Substitutions in an antibody Fv directed at a putative signal transduction protein

An arginine in a surface loop marked the site on the target, a putative signal transduction protein from Planctomycetota (possibly a single domain of it). Around it lay hydrophobic side chains and several acidic residues. All structures were predicted, and effects on binding were computed from their interfaces rather than measured.

Target sequence: MRKSVGELVKGRKTVIAKPGDSVLALCKRLRAANVGAAPVVKDGVLVGIFTERDLLKRVVAAGKNAKTLAVSKVMTKNPVTAIPRLTVLEGLGVMREHQCRHLPLVEDGKLLGIVSQRDIIHAILAMKEEEIEDLKQTLDLLPIEPGVG

Starting Fv: VH: EVQLQESGPSLVKPSQTLSLTCSVTGDTLPLTLWSWIRKFPGNKLEYMGYIYTEKLKGYHPSLKSRISITRDTSKNQYYLQLNSVTTEDTATYYCAREYGSYWGQGTSVTVSS VL: DIVLTQSPATLSVTPGDSVSLSCRASQSVSSYLHWYQQKSHESPRLLIKYASTLYSGIPSRFSGSGSGTDFTLSINSVETEDFGMYFCQQVYDSIATFGGGTKLEIK

Computed backbone of the complex, before any changes:
């Protein structure tokens, strides 16, 4: 069975940030939704992504006040994105090549959602578990002839 | 808004390499998949291949031994190389965003002695 | 290779007629099927994506239906600017394929 990154985000709500949102307010929304990243959108256009890694490196470790700091000041600009039909294996490859753990999904300039590395790994593991179970059932059906004569 | 322009030679001799450039101008877009497509005489379209990243690209099986698609993101340009051309490679060549949401104007290439 | 077979090869109509163009896939492509129009001396343009979604800026007289292996592009009340070639494309595979096209021509 083939699985695309678009299928992983279907029906899910995405925490979306505006450039002027405060970092603290966005972090509270991320916590409430139990997600690690938010795409940042200005006038309907994806302009960045804010991640837990950005929070660690560019806010907390940098000693900045998350309450007053705008997301646009510390976000990752021009993030790598995925189109929805990319397979989960292709998506993992993109994440590895660009050293990122989240991919916003964009098609025809429109943000459709966001997929995490965790989402992709869980999907791949589920697919592999299905393949193993299918192989076990196939092996149980195979005729076994004694090899010792 | 977004503009795609193919450029390169209009005439190539058999056995040579066809090299085309797709220049992208207009709105800044996130990293996306880019395609090369050609139209043969007789209105037949062939999807040649795509590039998404340097490590994620794919080619039509019949072309795999002689095609290369590359990019230069600093110039916002995409490149097609087709080695060892024959008269059967005569076609109009297009670059396209994704699988065809937007197409360049096309460039006519004739392979002839 | 997923083969797309378009029928008819040529369709001759007068403006105002309503028409249906067929695209059949050699195996299921789910809804990963796009439709394009190409007029003389122009580049192809996207009409319908994912079998039934009308692309932005395309007149509502165009519609698409189908899933799996059988797909239809419908044009309600053909206008003079609609004559030209129509292609289907599967994007189920990362290497897409196109149908052979249907020529829509004036009777």
């Amino acid at each position: 069975m083939r699985k695309s990154v678009g299928e992983l985000v279907k029906g899910r709500k995405t925490v979306i940030a505006k450039p002027g949102d405060s970092v603290l307010a966005l972090c509270k929304r991320l916590r409430a939704a139990n997600v690690g990243a938010a795409p940042v959108v200005k006038d309907g256009v994806l302009v960045g992504i804010f991640t837990e890694r950005d929070l660690l490196k560019r806010v907390v470790a940098a000693g900045k006040n998350a309450k007053t700091l705008a997301v646009s000041k510390v976000m990752t600009k021009n993030p790598v994105t995925a189109i929805p039909r990319l397979t989960v294996l292709e998506g993992l490859g993109v994440m590895r090549e660009h050293q990122c753990r989240h991919l916003p999904l964009v098609e025809d300039g429109k943000l459709l959602g966001i997929v995490s590395q965790r989402d992709i790994i869980h999907a791949i593991l589920a697919m592999k578990e299905e393949e193993i179970e299918d192989l076990k059932q196939t092996l149980d059906l195979l005729p076994i002839e004694p090899g010792v004569g | 808004e977004v503009q795609l322009q193919e450029s390169g030679p209009s005439l190539v001799k058999p056995s040579q390499t066809l090299s085309l450039t797709c220049s992208v101008t207009g709105d800044t877009l996130p990293l996306t998949l880019w395609s090369w497509i050609r139209k043969f005489p007789g209105n037949k379209l062939e999807y040649m291949g795509y590039i998404y990243t340097e490590k994620l690209k794919g080619y039509h099986p019949s072309l795999k031994s002689r095609i290369s698609i590359t990019r230069d993101t600093s110039k916002n340009q995409y490149y097609l190389q087709l080695n060892s051309v024959t008269t059967e490679d005569t076609a109009t060549y297009y670059c396209a965003r994704e699988y065809g949401s937007y197409w360049g104007q096309g460039t006519s290439v004739t392979v002839s002695s | 290779d997923i083969v797309l077979t378009q029928s008819p090869a040529t369709l001759s109509v007068t403006p105002g007629d309503s028409v249906s163009l067929s695209c059949r896939a050699s195996q299921s492509v789910s809804s990963y099927l796009h439709w394009y129009q190409q007029k003389s001396h122009e580049s192809p343009r996207l009409l319908i994506k994912y079998a039934s979604t009308l692309y932005s800026g395309i007149p509502s007289r165009f519609s698409g239906s189908g899933s799996g292996t059988d797909f239809t592009l419908s044009i309600n009340s053909v206008e003079t600017e609609d004559f030209g070639m129509y292609f289907c494309q599967q994007v189920y595979d990362s290497i897409a394929t196109f149908g052979g096209g249907t020529k829509l021509e004036i009777k």

Numbering is sequential along each chain. Antibody residues carry the prefix VH or VL, and unprefixed residues belong to the target. Each round altered the parent, the best design up to that point.

Round 1 tested VL V91L in CDR-L3, where valine made a backbone hydrogen bond to R85. The variant scored above the starting design and became the parent. Leucine packed against R85, probably because it reached further toward the arginine, while VH P30 lost contact with T81.

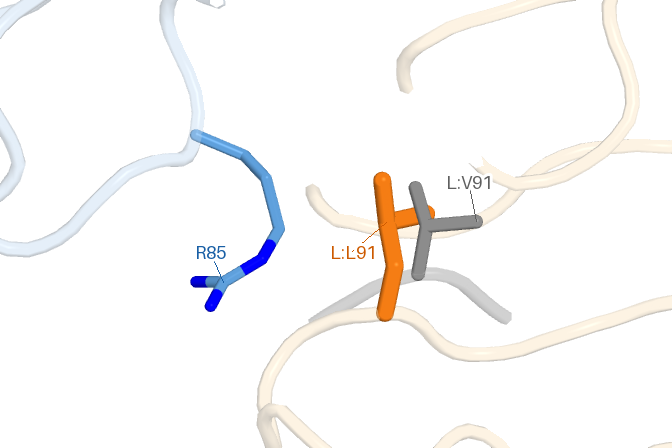
VL V91L beside R85, with the old side chain in gray, the new one in orange and target residues in blue. Here and below, any dashes link polar atoms that lie close in one sampled model; only those that persist from model to model count as bonds in the text.

In round 2, VH P30R replaced a CDR-H1 proline resting on N78 and P79. The design scored far below the parent and could not be docked with confidence. Proline's rigidity may have helped shape this loop.

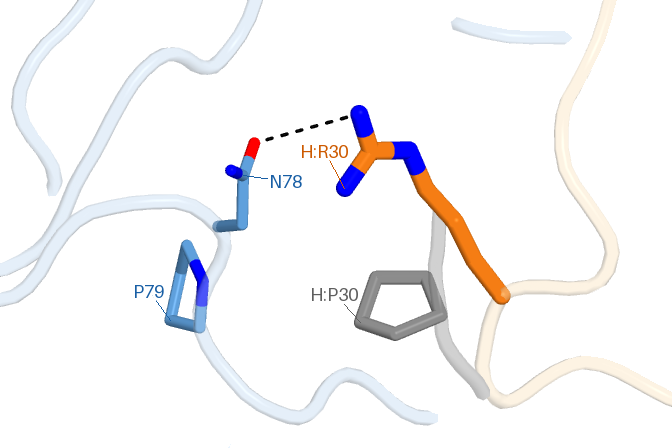
VH P30R with N78 and P79.

Round 3 introduced VH E98D in CDR-H3, where glutamate packed on I83 while lying near the like charges of E107 and D108. Binding was predicted to be weaker. Aspartate lost I83 yet remained close to D108, so shortening apparently sacrificed packing without escaping repulsion. VL S94 gained a hydrogen bond to E90, and VH L31 left V80.

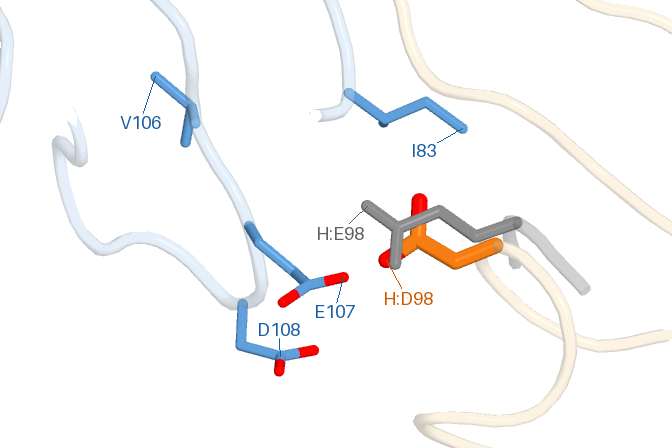
VH E98D with I83, V106, E107 and D108.

VH L31H, in round 4, changed a CDR-H1 leucine that touched V80 and hydrogen-bonded to T81 through its backbone. It was predicted to be very harmful. No reliable complex emerged, perhaps because a polar ring suited the neighborhood of V80 poorly.

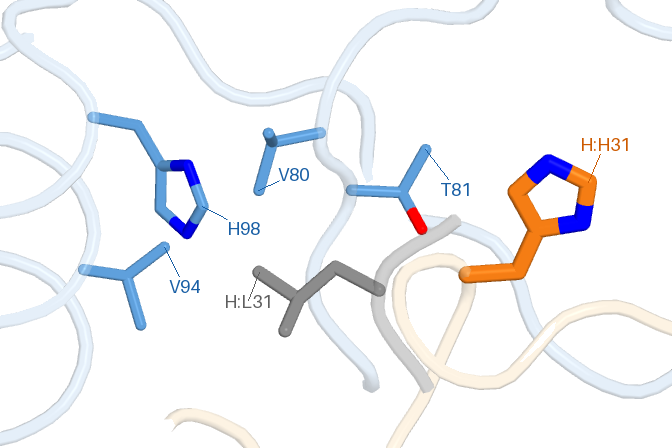
VH L31H with V80, T81, V94 and H98.

Round 5 returned to the glutamate between I83 and the acidic pair with VH E98R. This variant was expected to be a much weaker binder, and its placement was uncertain. Although arginine offered a complementary charge, its failure alongside aspartate's suggested that glutamate's size and fit mattered more.

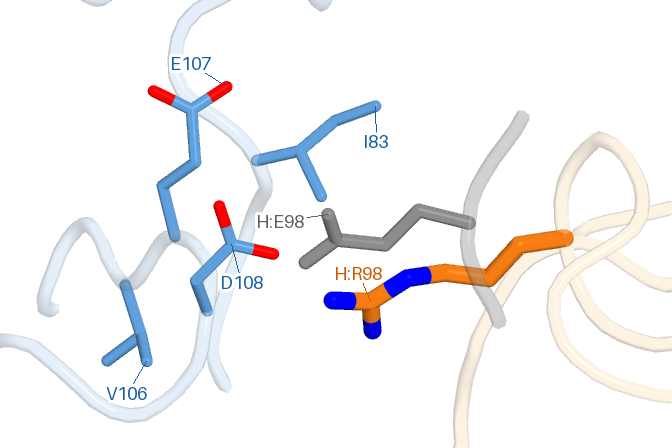
VH E98R with I83, V106, E107 and D108.

Round 6 made VL D93E at a CDR-L3 position with no consistent target contact. The substitution was predicted to be harmless but no help, and the parent was kept. Glutamate only grazed R85, probably too marginally to matter. VH K55 gained a backbone hydrogen bond to E97, while VH P30 left N78.

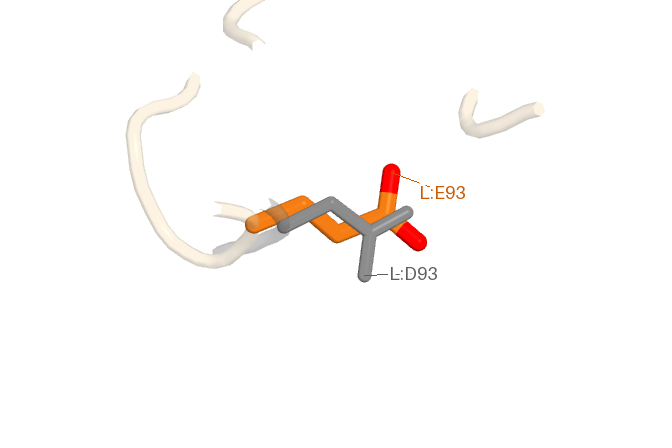
VL D93E, with no target residue near enough to be drawn.

In round 7, VH L56W enlarged a CDR-H2 leucine lying against E90. The result scored far below the parent. The model found no dependable binding mode, possibly because the indole was too bulky to sit against this helix.

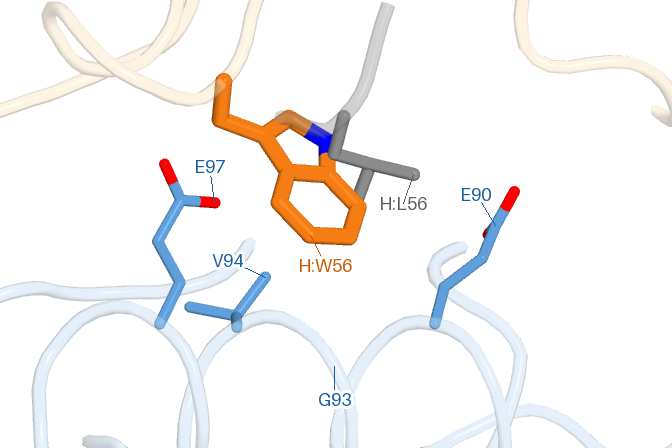
VH L56W with E90, G93, V94 and E97.

Round 8 examined VH L29W in CDR-H1, where leucine packed on V106. The variant was predicted to bind more weakly. Tryptophan kept V106 and also reached V45 and L46, so the contacts did not explain the decline.

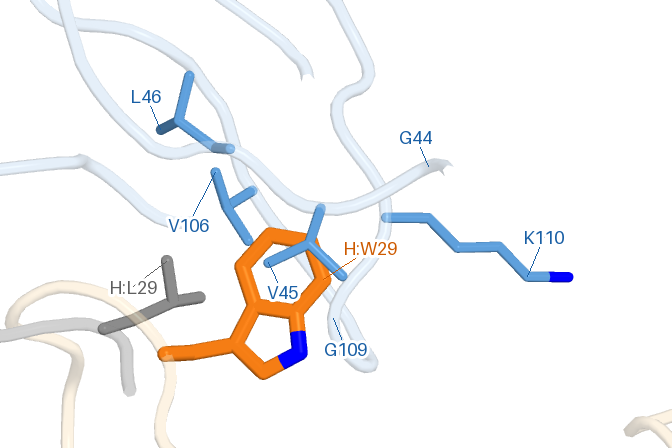
VH L29W near V45, L46 and V106, with the old binder laid onto the new pose.

VH T53V, in round 9, altered a CDR-H2 threonine that both packed against E97 and hydrogen-bonded to it. Much weaker binding was predicted, with no trustworthy pose. Valine has nearly the same shape but no hydroxyl, which pointed to the hydrogen bond as the important feature.

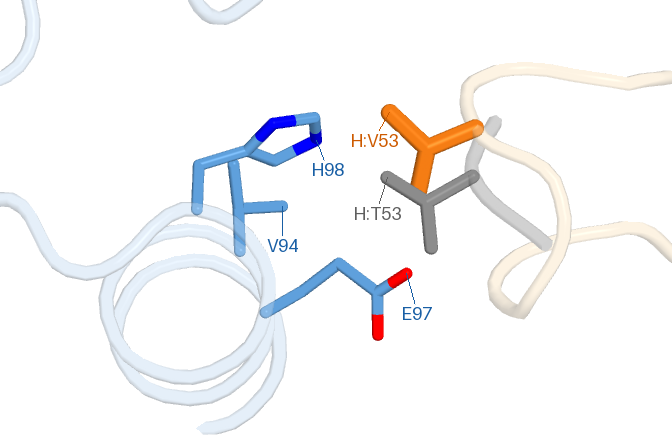
VH T53V with V94, E97 and H98.

Round 10 tested VL Y50H in CDR-L2, whose tyrosine lay on E107 and formed a hydrogen bond with it. The design fell far below the parent in score, and its position on the target was unresolved. The shorter histidine may have been unable to reach the carboxylate.

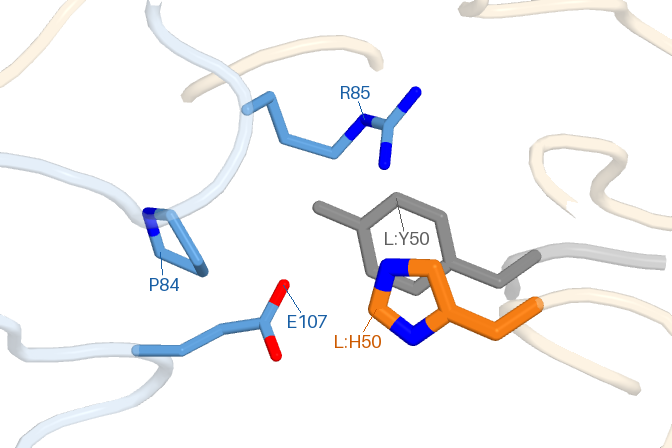
VL Y50H with P84, R85 and E107.

Round 11 applied VH Y99K to the CDR-H3 tyrosine packed against I83 and R85. The substitution was predicted to be strongly harmful and yielded no credible complex. Lysine removed a flat packing surface and would presumably have brought a positive charge close to R85.

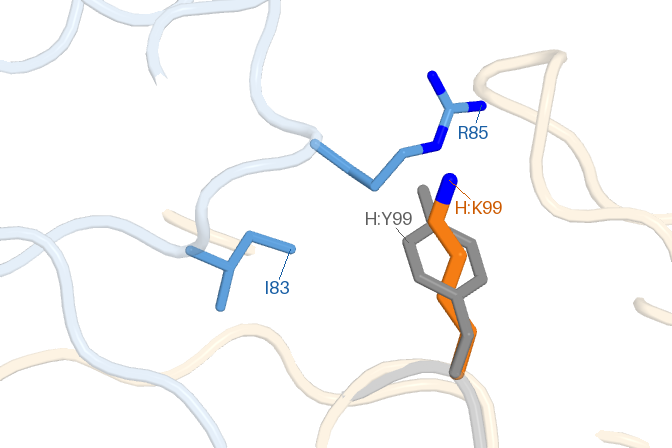
VH Y99K with I83 and R85.

In round 12, VL Y92S replaced a CDR-L3 tyrosine that packed on R2 and made a backbone hydrogen bond to it. A far weaker binder was expected, and the docking was unreliable. Serine could in principle keep the backbone bond, so the missing ring was the likelier cause.

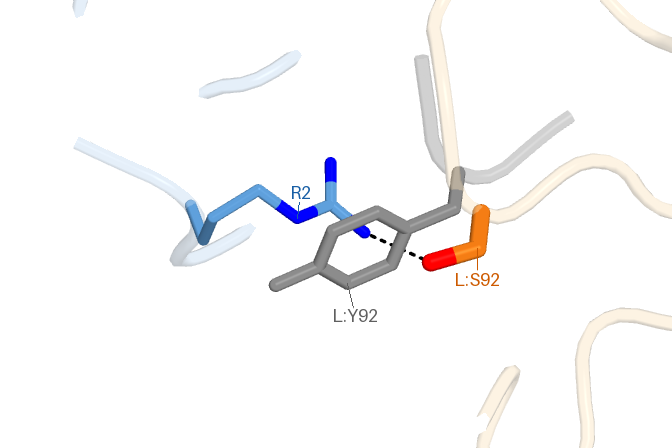
VL Y92S with R2.

Round 13 introduced VH Y52H in CDR-H2, where tyrosine hydrogen-bonded to the T81 backbone and packed on L86 and V94. The variant was predicted to bind much more tightly and became the parent. Histidine kept the T81 bond and L86 but gave up V94. Meanwhile, VH L31 paired backbone to backbone with T81, VH L29 reached L46, VH T53 met H98 and VH P30 left N78. The smaller ring may have let both VH loops settle closer to the target.

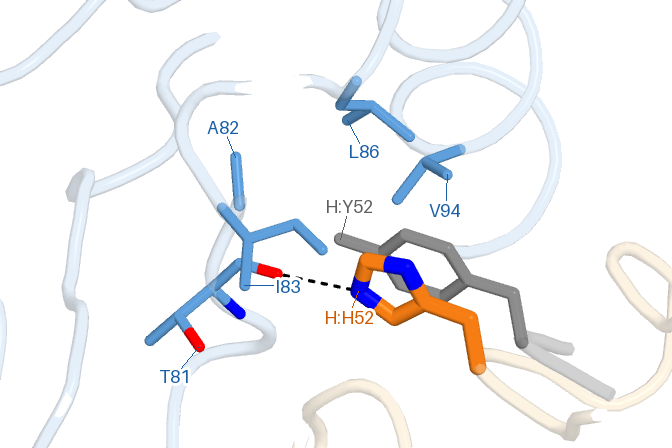
VH Y52H with T81, A82, I83, L86 and V94.

Round 14 repeated VH P30R on the new parent, in which the proline had no stable contact. It scored far below that parent. Arginine packed against and hydrogen-bonded to N78, and other contacts appeared, including a salt bridge from VH R97 to D108. However, VH L31 lost V80 and its backbone pairing with T81, and VH L29 lost L46. As in round 2, proline seemed to matter for the shape of CDR-H1.

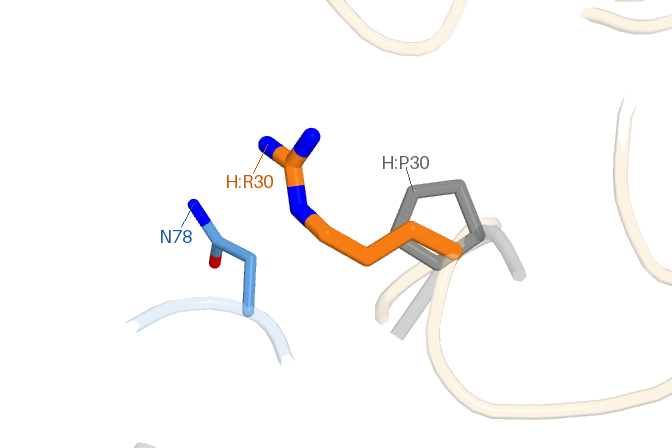
VH P30R with N78.

Round 15 made VL Y55R in CDR-L2, where tyrosine packed on D108 and hydrogen-bonded to it. The substitution was predicted to be helpful and was retained. Arginine preserved the packing and formed a salt bridge with D108, the likely source of the gain. VH Y102 also came against D108, although VL K49 lost its salt bridge to E107.

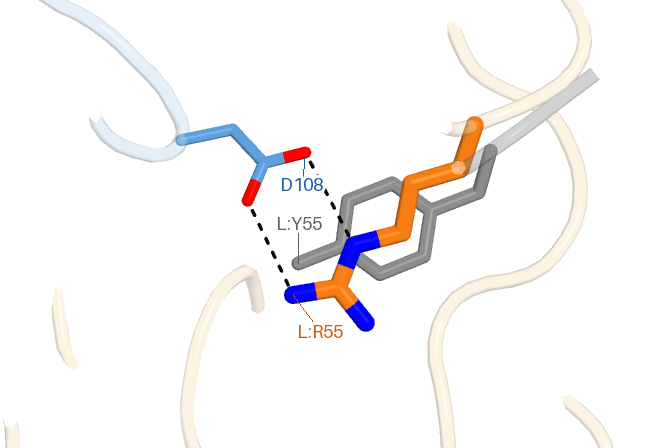
VL Y55R with D108.

The best design combined VH Y52H + VL V91L + VL Y55R. It scored far above the starting Fv, and its interface was predicted with confidence.

Final Fv: VH: EVQLQESGPSLVKPSQTLSLTCSVTGDTLPLTLWSWIRKFPGNKLEYMGYIHTEKLKGYHPSLKSRISITRDTSKNQYYLQLNSVTTEDTATYYCAREYGSYWGQGTSVTVSS VL: DIVLTQSPATLSVTPGDSVSLSCRASQSVSSYLHWYQQKSHESPRLLIKYASTLRSGIPSRFSGSGSGTDFTLSINSVETEDFGMYFCQQLYDSIATFGGGTKLEIK

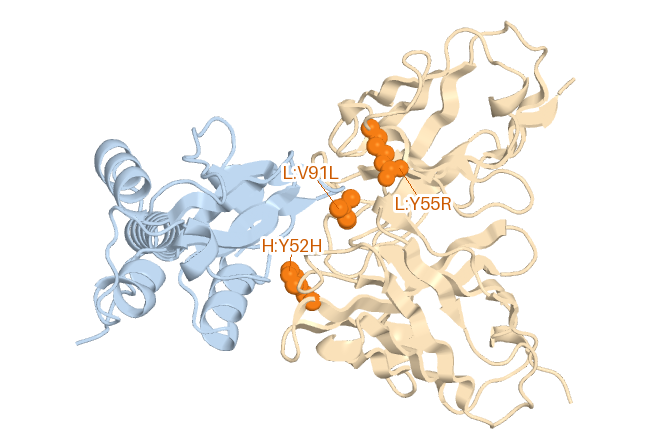
The final complex, with the target in pale blue, the binder in pale orange and side chains that differ from the start as orange spheres.

Overall, the predictions favored a binder that followed the target loop from P79 to L86 closely. This called for histidine rather than tyrosine at VH 52, leucines at VH 29 and VH 31, and proline at VH 30. The target's arginines suited packing partners: tyrosine at VH 99 and leucine at VL 91 for R85, and tyrosine at VL 92 for R2. The acidic residues suited well-placed hydrogen-bond donors, namely threonine at VH 53 for E97, tyrosine at VL 50 for E107 and arginine at VL 55 for D108. The predictions argued against tryptophan at VH 29 or VH 56, against giving up the tyrosines at VH 99, VL 50 or VL 92, and against choosing by charge alone, since glutamate at VH 98 outscored both alternatives despite its acidic neighbors.